# Side-chain changes in a nanobody designed against lumazine synthase

## The starting design

The starting design was a nanobody (VHH) of 124 residues, modelled against 6,7-dimethyl-8-ribityllumazine synthase from *Pediococcus pentosaceus*. All structures and outcomes here are model predictions, and experiments might show different effects on binding. Residues are numbered sequentially along each chain, not by an antibody scheme.

Target sequence: MTEYLGTFNGSKLKIAIIVARFNDLVTKRLLDGAFQTLAQNGVSKEDIDIYWVPGAFEIPRVAQKISQKGNVDGIITLGAVVRGETSHYESVCSGVTSGIAQIALEGKVPVMFGVLMTENMEQALNRAGGKAGNKGSECATGLLEMIDIEQTIDRE

Starting nanobody sequence: QVQLVESGGGLVQAGGSLKVSCAASGRTDSIRVTAWFRQAPGKEREFVSGIEALGYIKYADSVKGRFTISRDNTKNTVSLQMDSLKPEDTAVYYCAAKATFRGKLSNQESYQYWGQGTQVTVSS

Backbone model:
């Protein structure tokens, strides 16, 4: 039995962060959490590229282009979709989730899902540095772990 | 924008030694993996050895114990010391580099930058 467990060493890793501008009160906090966690684990500022997109629905297209270009070791996606009075919320959430999942599976690098999908702004803020932690920070930690385990697989 | 130039190829007698070097210029700080590939006449290009920026090294089975890859960061060069050379080692040796760690070291399609190659000929 062989057990592989990834580490969080960010040294010399190149990371792309895609962040939606819509609900930027939340998404800026997600970005700050991701950035701080990457830096704390050794990722250099010059090796992080930040891509601002209008909204969460635009994230999959940019993720696909970055993944296909092959110039990064991993991708973090950050967004916040807060339910309104119409069924628009359901359609956006479904499209974003399906698009990011497909790119993560078909692409060449791990892609972390940091798009919050909440009933209200309070829930979103609680997951962006509030009482429920920071989803952006969690994505950064998870990305580093995924990159390391994928490198281990590729070395075999 | 990385440029790679190989040097040190030549003719050597079987059992002998030769060192090929790969000098990198341009955005060399962006390089994460450098590798050697070789292509014999009529054969496909094959992986020889690779070195990651953080020190991980891999060799093809056919050259383990005979070849040694090394890196000099002050000169931006990666070298391949080839000992106990055989006629089967005759090939054009190519230096390749990539800006990420992704993919297997042996996967030539993952490499973004390539040199022009240097001829190594091993006579019997």
């Amino acid at each position: 039995m062989t057990e592989y467990l990834g580490t969080f060493n960010g040294s010399k890793l190149k990371i792309a962060i895609i962040v939606a501008r819509f609900n930027d009160l939340v998404t800026k906090r997600l970005l700050d959490g991701a950035f701080q966690t990457l830096a704390q684990n050794g990722v250099s500022k010059e090796d992080i590229d930040i891509y601002w997109v209008p909204g969460a629905f635009e994230i999959p297209r940019v993720a696909q282009k970055i993944s296909q270009k092959g110039n990064v070791d991993g991708i973090i996606t950050l967004g916040a979709v807060v339910r309104g009075e119409t069924s628009h919320y359901e359609s956006v959430c479904s499209g974003v989730t399906s698009g990011i999942a497909q790119i993560a599976l078909e692409g060449k690098v791990p892609v972390m899902f940091g798009v919050l999908m909440t009933e209200n702004m309070e829930q979103a803020l609680n997951r962006a540095g509030g009482k429920a932690g920071n989803k952006g920070s969690e994505c950064a930690t998870g990305l580093l772990e995924m990159i390391d385990i994928e490198q281990t697989i590729d070395r075999e | 924008q990385v440029q790679l130039v190989e040097s040190g190829g030549g003719l050597v007698q079987a059992g002998g030694s030769l060192k090929v070097s790969c000098a990198a210029s341009g955005r060399t700080d962006s390089i994460r993996v450098t590798a050697w590939f070789r292509q014999a006449p009529g054969k496909e290009r094959e992986f020889v050895s690779g070195i990651e920026a953080l020190g991980y090294i891999k060799y093809a089975d056919s050259v383990k114990g005979r070849f040694t890859i090394s890196r000099d960061n002050t000169k931006n060069t990666v070298s391949l010391q080839m000992d106990s050379l055989k006629p089967e080692d005759t090939a054009v040796y190519y230096c390749a580099a990539k800006a990420t760690f992704r993919g297997k070291l042996s996967n030539q399609e993952s490499y973004q930058y390539w040199g022009q190659g240097t001829q190594v000929t091993v006579s019997s």

The nanobody met the target with all three CDR loops. In CDR1, S30 hydrogen-bonded through backbone to the target's strand residue K14. Nearby, the binder's R32 formed a salt bridge with target D47, packed against target K12 and hydrogen-bonded to its backbone, despite the like charges of K12 and K14. In CDR2, A53 and L54 also rested on K12, while E52 paired with the target's helical R155 and Y56 lay against it.

CDR3 residues A99 to K104 ran from the target's K12 to K14, across its loops at G70 to D73 and K108 to V109, to its helical D154. The binder's Q112 added a hydrogen bond to target N71. Each variant was made from the running best, initially this design, and compared with it.

## A99V

A99V, in CDR3, was predicted to bind more tightly and became the running best. Valine kept the alanine's backbone hydrogen bond to target K14 and also packed against target N71. Its branched side chain probably filled space that a methyl group could not reach.

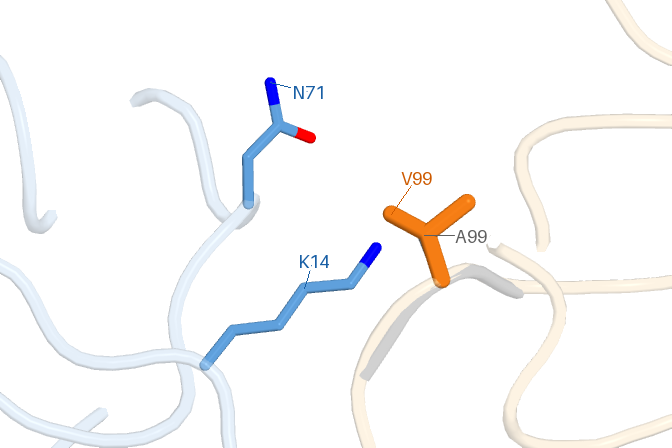
A99V beside target K14 and N71, with the old side chain gray, the new one orange and target residues blue. Throughout, dashed lines are the polar contacts of just the one model drawn; the text counts only contacts that most of the models share.

## A53S + K58R

The CDR2 pair A53S + K58R was predicted to bind more weakly and was dropped. Alanine had packed on target K12, whereas the more polar serine only grazed it. Position 58 stayed peripheral, trading a faint contact with target R155 for one with D154. The lost packing is a plausible cause, although neither change was tested alone.

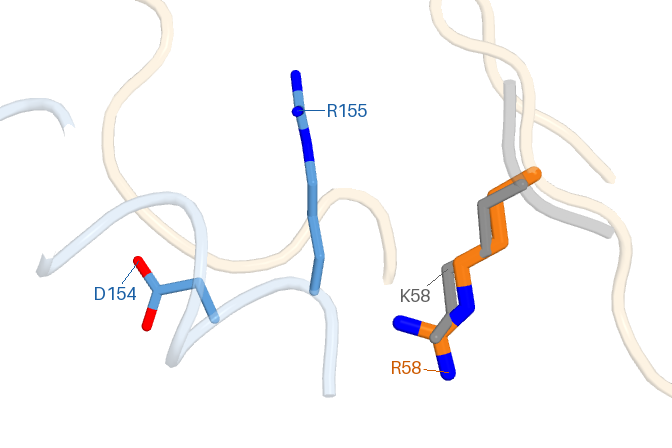
K58R with target D154 and R155.

## F101L + R102Y

With F101L + R102Y in CDR3, the model predicted better binding, and both changes were carried forward. Leucine preserved the phenylalanine's packing on target K12 and L13 and its backbone hydrogen bond to D73, adding another to Q151. Arginine 102 had packed on target K108 and V109, close to the lysine's like charge. Tyrosine extended that packing to D73, P110 and E150, and hydrogen-bonded to E150 and, through backbone, to D73.

A neutral ring with a hydroxyl plausibly suited this mixed surface better, though the credit belongs to the pair. The gain came despite the binder's A53 losing its packing on K12 and its G103 losing a backbone hydrogen bond to target D154.

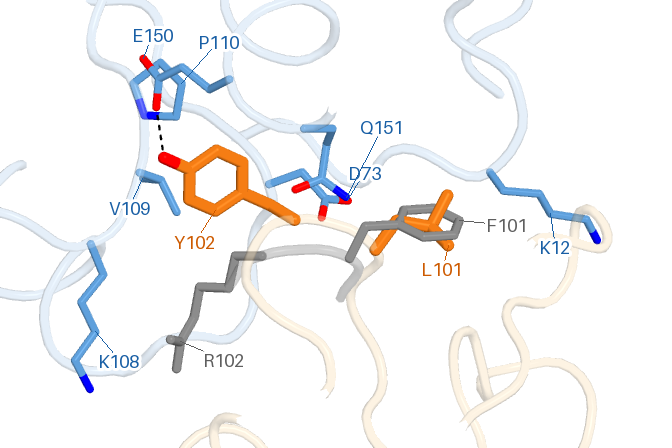
F101L + R102Y among target K12, D73, K108, V109, P110, E150 and Q151.

## R32L + G103T

R32L + G103T, in CDR1 and CDR3, made the nanobody much less likely to bind, by the model, and was discarded. No reliable pose emerged. Leucine could not supply the arginine's salt bridge to target D47, and threonine added bulk where glycine now made a backbone hydrogen bond to target Q151. Either could have been responsible.

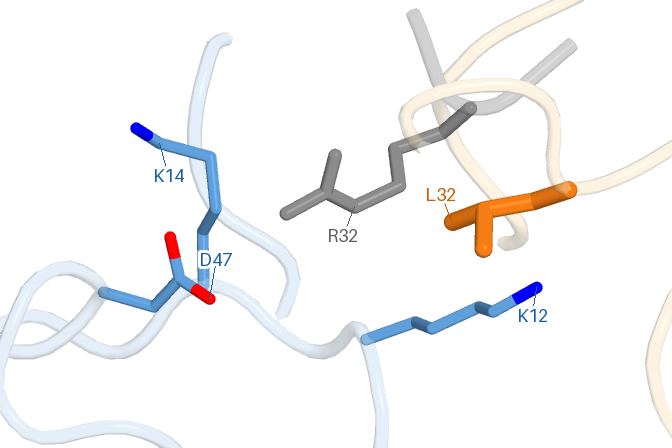
R32L with target K12, K14 and D47.

## R32D

R32D alone was predicted to bind far worse and was not kept. The model could not place it with confidence. Aspartate might seem a good partner for the target's K12 and K14, but it is much shorter than arginine and shares the charge of target D47. The salt bridge and the bond to the K12 backbone apparently outweighed any repulsion from the lysines.

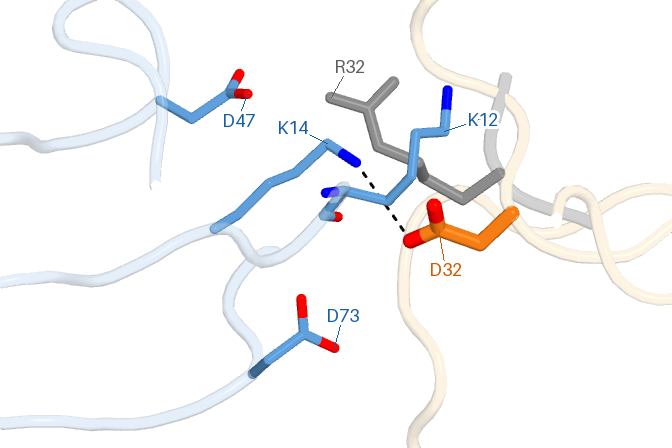
R32D with target K12, K14, D47 and D73.

## S110R

Tighter binding was predicted for S110R, in CDR3, which joined the running best. Serine had made no lasting contact with the target. Arginine reached target K108, packing against it and hydrogen-bonding to its backbone. A long hydrogen-bond donor can reach a lysine's carbonyl while avoiding its charged tip, which may explain the gain.

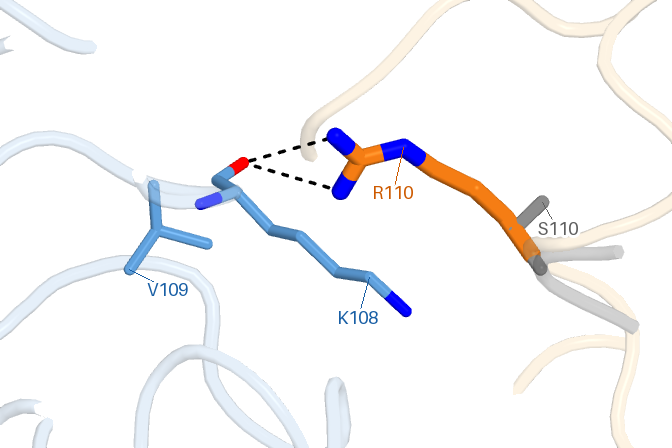
S110R beside target K108 and V109.

## G103R

G103R, in CDR3, was much less likely to bind, by the model, and was rejected. Glycine had made a backbone hydrogen bond to target Q151, but the variant had no dependable pose. The loop may have lacked room for a side chain here, or needed a backbone conformation that glycine adopts most easily.

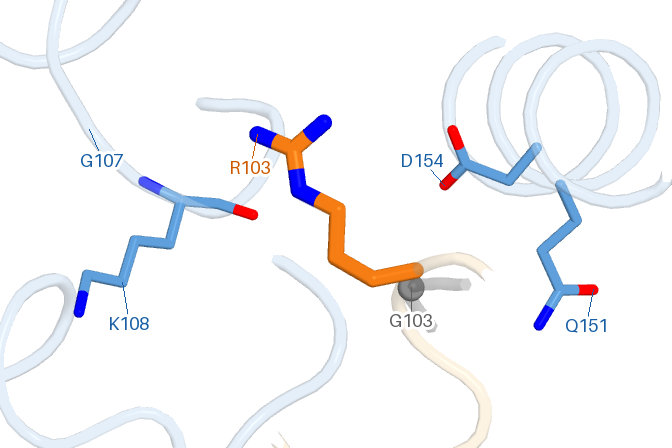
G103R with target G107, K108, Q151 and D154.

## T100V

The CDR3 change T100V was predicted to bind more weakly, so threonine stayed. Valine, nearly identical in shape, packed on the same target residues, N71, V72 and D73, although the binder's R110 lost its packing on K108. The hydroxyl may have suited this polar loop, but the contacts did not clearly explain the result.

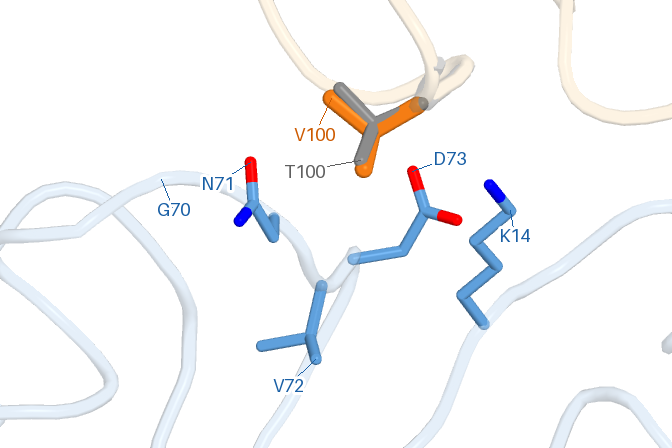
T100V with target K14 and G70 to D73.

## E52D + L54N + L101Y + Y102T

The combination E52D + L54N + L101Y + Y102T was predicted to bind worse and was set aside. In CDR2, aspartate retained the salt bridge to target R155, but asparagine made only marginal contact with K12, where leucine had packed. In CDR3, tyrosine 101 kept the packing on target K12 and L13 but lacked the backbone bond to Q151. Threonine 102 engaged D73 and Q151 while giving up V109, P110 and E150.

Elsewhere in the binder, A53 regained its packing on K12 and R110 lost its bond to the K108 backbone. Reduced packing probably contributed, but no single change could be blamed.

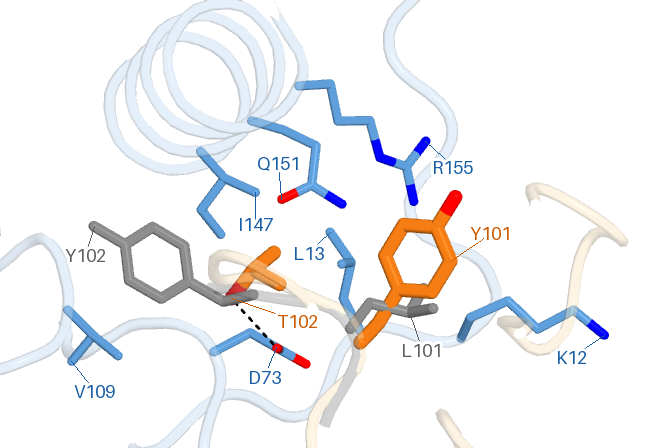
L101Y and Y102T among target K12, L13, D73, V109, I147, Q151 and R155.

## R32W + E52F + V99E + Y102M

For R32W + E52F + V99E + Y102M, spanning all three CDRs, the model predicted far weaker binding, and the running best stood. With no trustworthy pose, only the old contacts could be read. The aromatic replacements could not form the salt bridges to target D47 and R155, glutamate put a charge where valine had packed on N71, and methionine lacked the tyrosine's hydroxyl for bonding to E150.

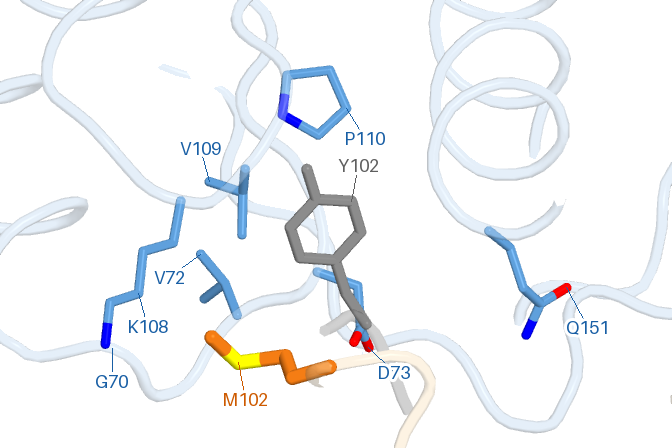
Y102M with target G70, V72, D73, K108, V109, P110 and Q151.

## L101W

L101W, in CDR3, was predicted to bind far worse and was abandoned. No convincing pose was found. Leucine had packed on target K12 and L13, with backbone bonds to D73 and Q151. Since phenylalanine and tyrosine had both been accommodated here, the likely problem was the larger size of tryptophan's fused rings.

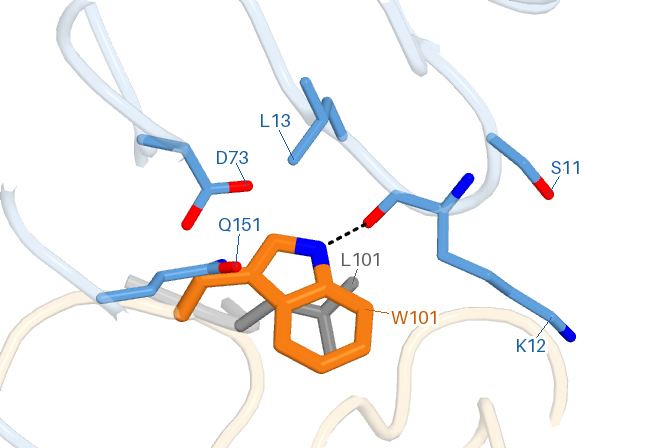
L101W with target S11, K12, L13, D73 and Q151.

## L105I

L105I, in CDR3, left predicted binding essentially unchanged, and the running best kept leucine. Neither residue touched the target consistently, so exchanging these hydrophobic isomers had little to act on.

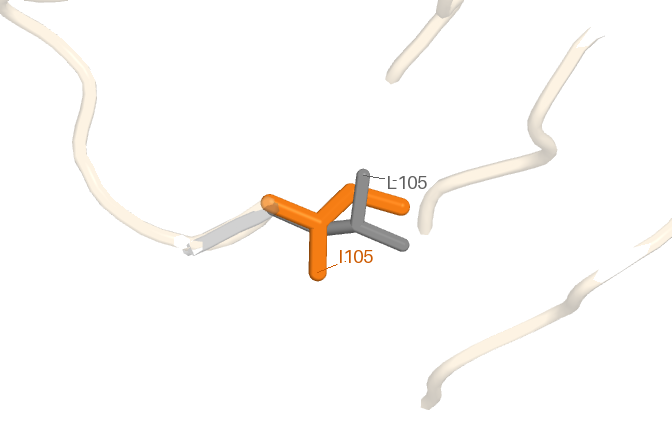
L105I, with no target residue close enough to be drawn.

## Y56L + V99S

Y56L + V99S, in CDR2 and CDR3, was predicted to bind much more weakly and was not retained. Leucine still packed on target R155, but had no aromatic face to offer its guanidinium group. Serine kept the backbone bond to target K14 and lost the packing on N71. Both changes may have cost something, and new contacts from binder Y102 to target Q151 and binder Q112 to target N71 did not compensate.

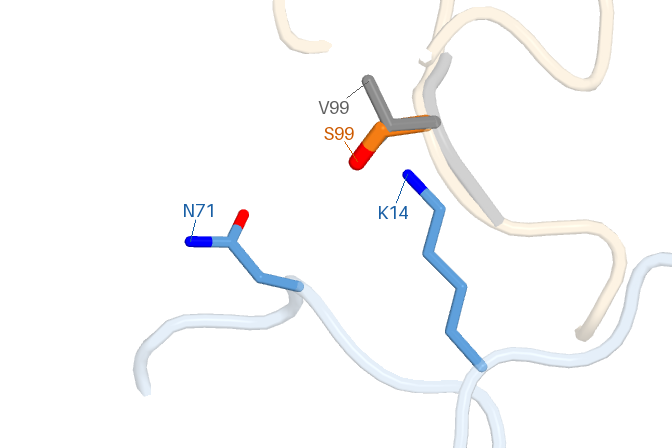
V99S with target K14 and N71.

## L54R + Y56W + L105I + E109S

The model predicted tighter binding for L54R + Y56W + L105I + E109S, and all four changes entered the running best. In CDR2, leucine 54 had packed on target K12. Arginine instead packed on N9 and hydrogen-bonded to S11 and to the backbones of N9 and S11. Tryptophan 56 lay on target R155 as tyrosine had, with a broader ring, and the binder's A53 packed on K12 again.

CDR3 positions 105 and 109 made no persistent target contact before or after. As L105I alone had been neutral, the CDR2 changes were the likeliest source of the gain, although neither was isolated.

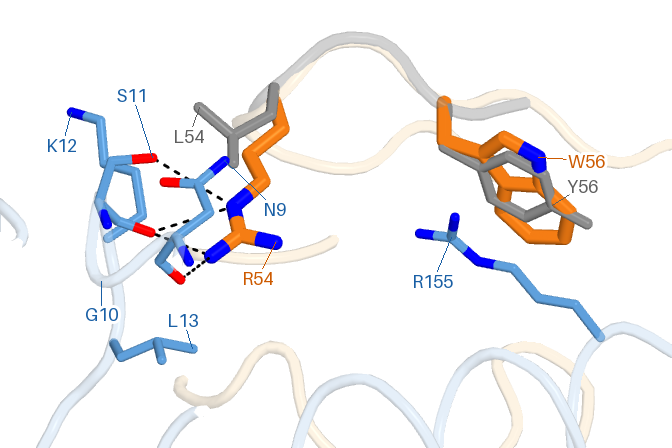
L54R and Y56W with target N9 to L13 and R155.

## S30L + A53Q + V99A + R110V

The variant S30L + A53Q + V99A + R110V, touching every CDR, was much less likely to bind, by the model, and was discarded. The pose shifted. Leucine 30 packed on target N71 in place of the serine's backbone bond to K14, while glutamine 53 stayed on K12. Alanine 99 lost K14 and N71 and merely brushed G70, and valine 110 lost the arginine's bond to K108.

The binder's R32 left target K12 and D47 for a salt bridge with D73, and its R54 lost a hydrogen bond to S11. New links from binder D29 to target K14 and binder E52 to target Q151 apparently could not replace the original contacts.

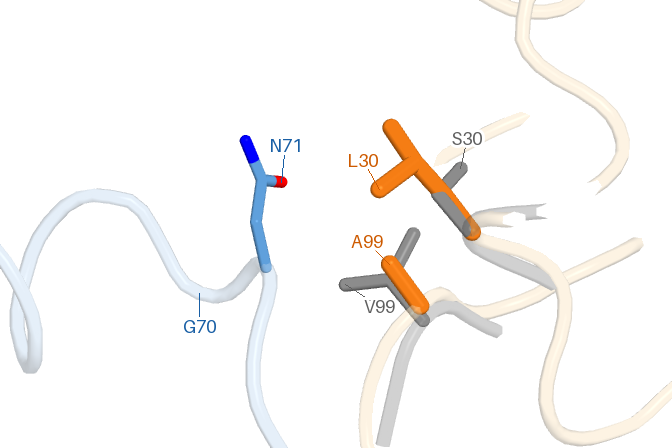
V99A and S30L with target G70 and N71, the old binder laid onto the new pose.

## R32Q + E52W + Y102I + G103Q

Far worse binding was predicted for R32Q + E52W + Y102I + G103Q, also spread over all three CDRs, and it was dropped. The model settled on no credible pose. The changes removed the charged partners of target D47 and R155, replaced the ring that spanned V109, P110 and E150, and enlarged a glycine lying in light contact with Q151 and D154. Their effects could not be separated.

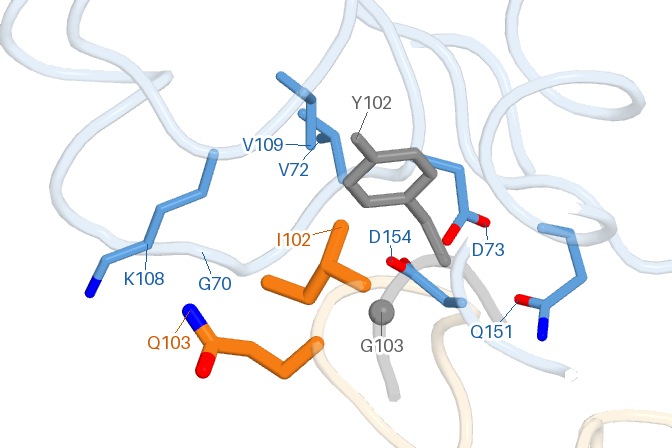
Y102I and G103Q with target G70, V72, D73, K108, V109, Q151 and D154.

## R32Q

On its own, R32Q was predicted to bind far more weakly, and arginine was retained. Again the pose could not be assigned reliably. Glutamine can donate hydrogen bonds, but it is shorter than arginine and cannot form a salt bridge with target D47. Together with R32D, this suggested that the site needed arginine's reach and positive charge, and that merely avoiding a negative charge was insufficient.

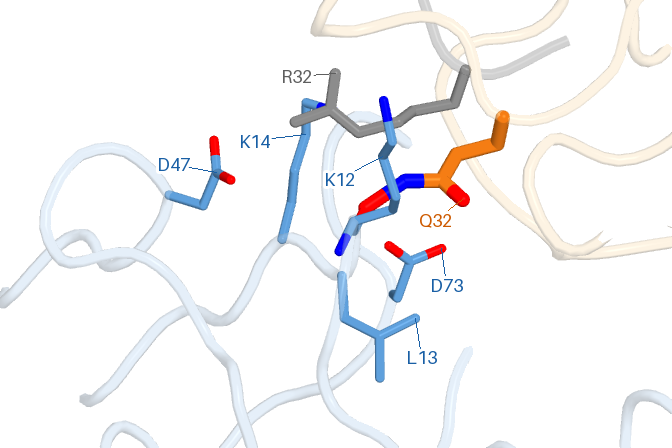
R32Q with target K12, L13, K14, D47 and D73.

## S30P + A53V

S30P + A53V, in CDR1 and CDR2, was predicted to bind much worse and was rejected. Proline, which has no backbone NH and restricts loop shape, lost the serine's hydrogen bond to target K14 and hardly met that residue. Valine packed on target K12 as alanine had.

The binder's R32 again left K12 and D47 for D73, its D29 paired with K14, and its R54 packed on L13 while losing a bond to S11. Both variants that changed positions 30 and 53 together rearranged in this way, so either position might have been the trigger.

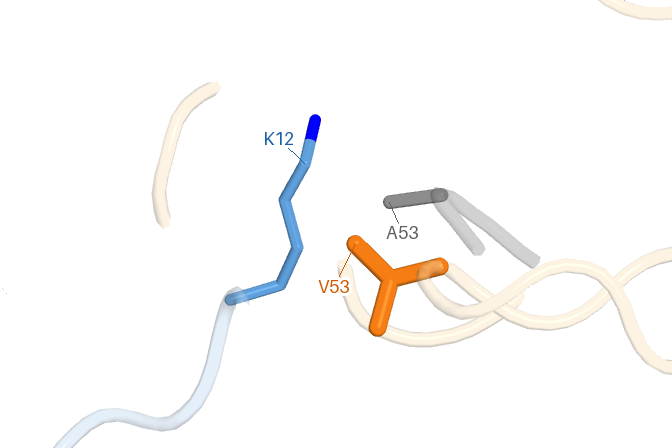
A53V beside target K12.

## The best design and what the target favored

The best design overall carried L54R + Y56W + A99V + F101L + R102Y + L105I + E109S + S110R. It was predicted to bind far more tightly than the start, with a confidently modelled interface.

Final nanobody sequence: QVQLVESGGGLVQAGGSLKVSCAASGRTDSIRVTAWFRQAPGKEREFVSGIEARGWIKYADSVKGRFTISRDNTKNTVSLQMDSLKPEDTAVYYCAAKVTLYGKISNQSRYQYWGQGTQVTVSS

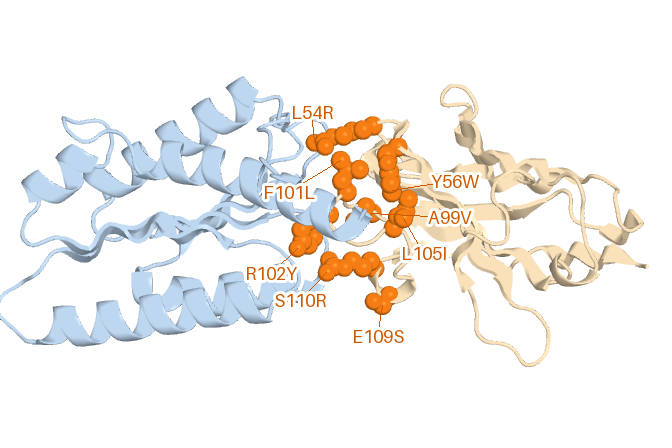
The final complex, with the target pale blue, the binder pale orange and side chains differing from the start as orange spheres.

The predictions favored arginine at binder position 32, bridging to target D47 and bonding to the K12 backbone. In CDR3, they favored a compact hydrophobic residue at 99 against target N71, threonine at 100 on the N71 to D73 loop, and glycine at 103. Leucine at 101 on target K12 and L13 was favored jointly with tyrosine at 102, which spanned D73, V109, P110 and E150.

Around this core, the preferred design had arginines at 54 and 110 reaching target backbone at N9, S11 and K108, and an acid at 52 and an aromatic ring at 56 meeting R155. It also kept the small S30 and A53, although the evidence at positions 30 and 52 to 56 came only from combined changes.

The predictions argued against neutral or acidic replacements for R32, tryptophan at 101, valine at 100, bulk at 103, and changes that disturbed the backbone hydrogen bonds to target K14.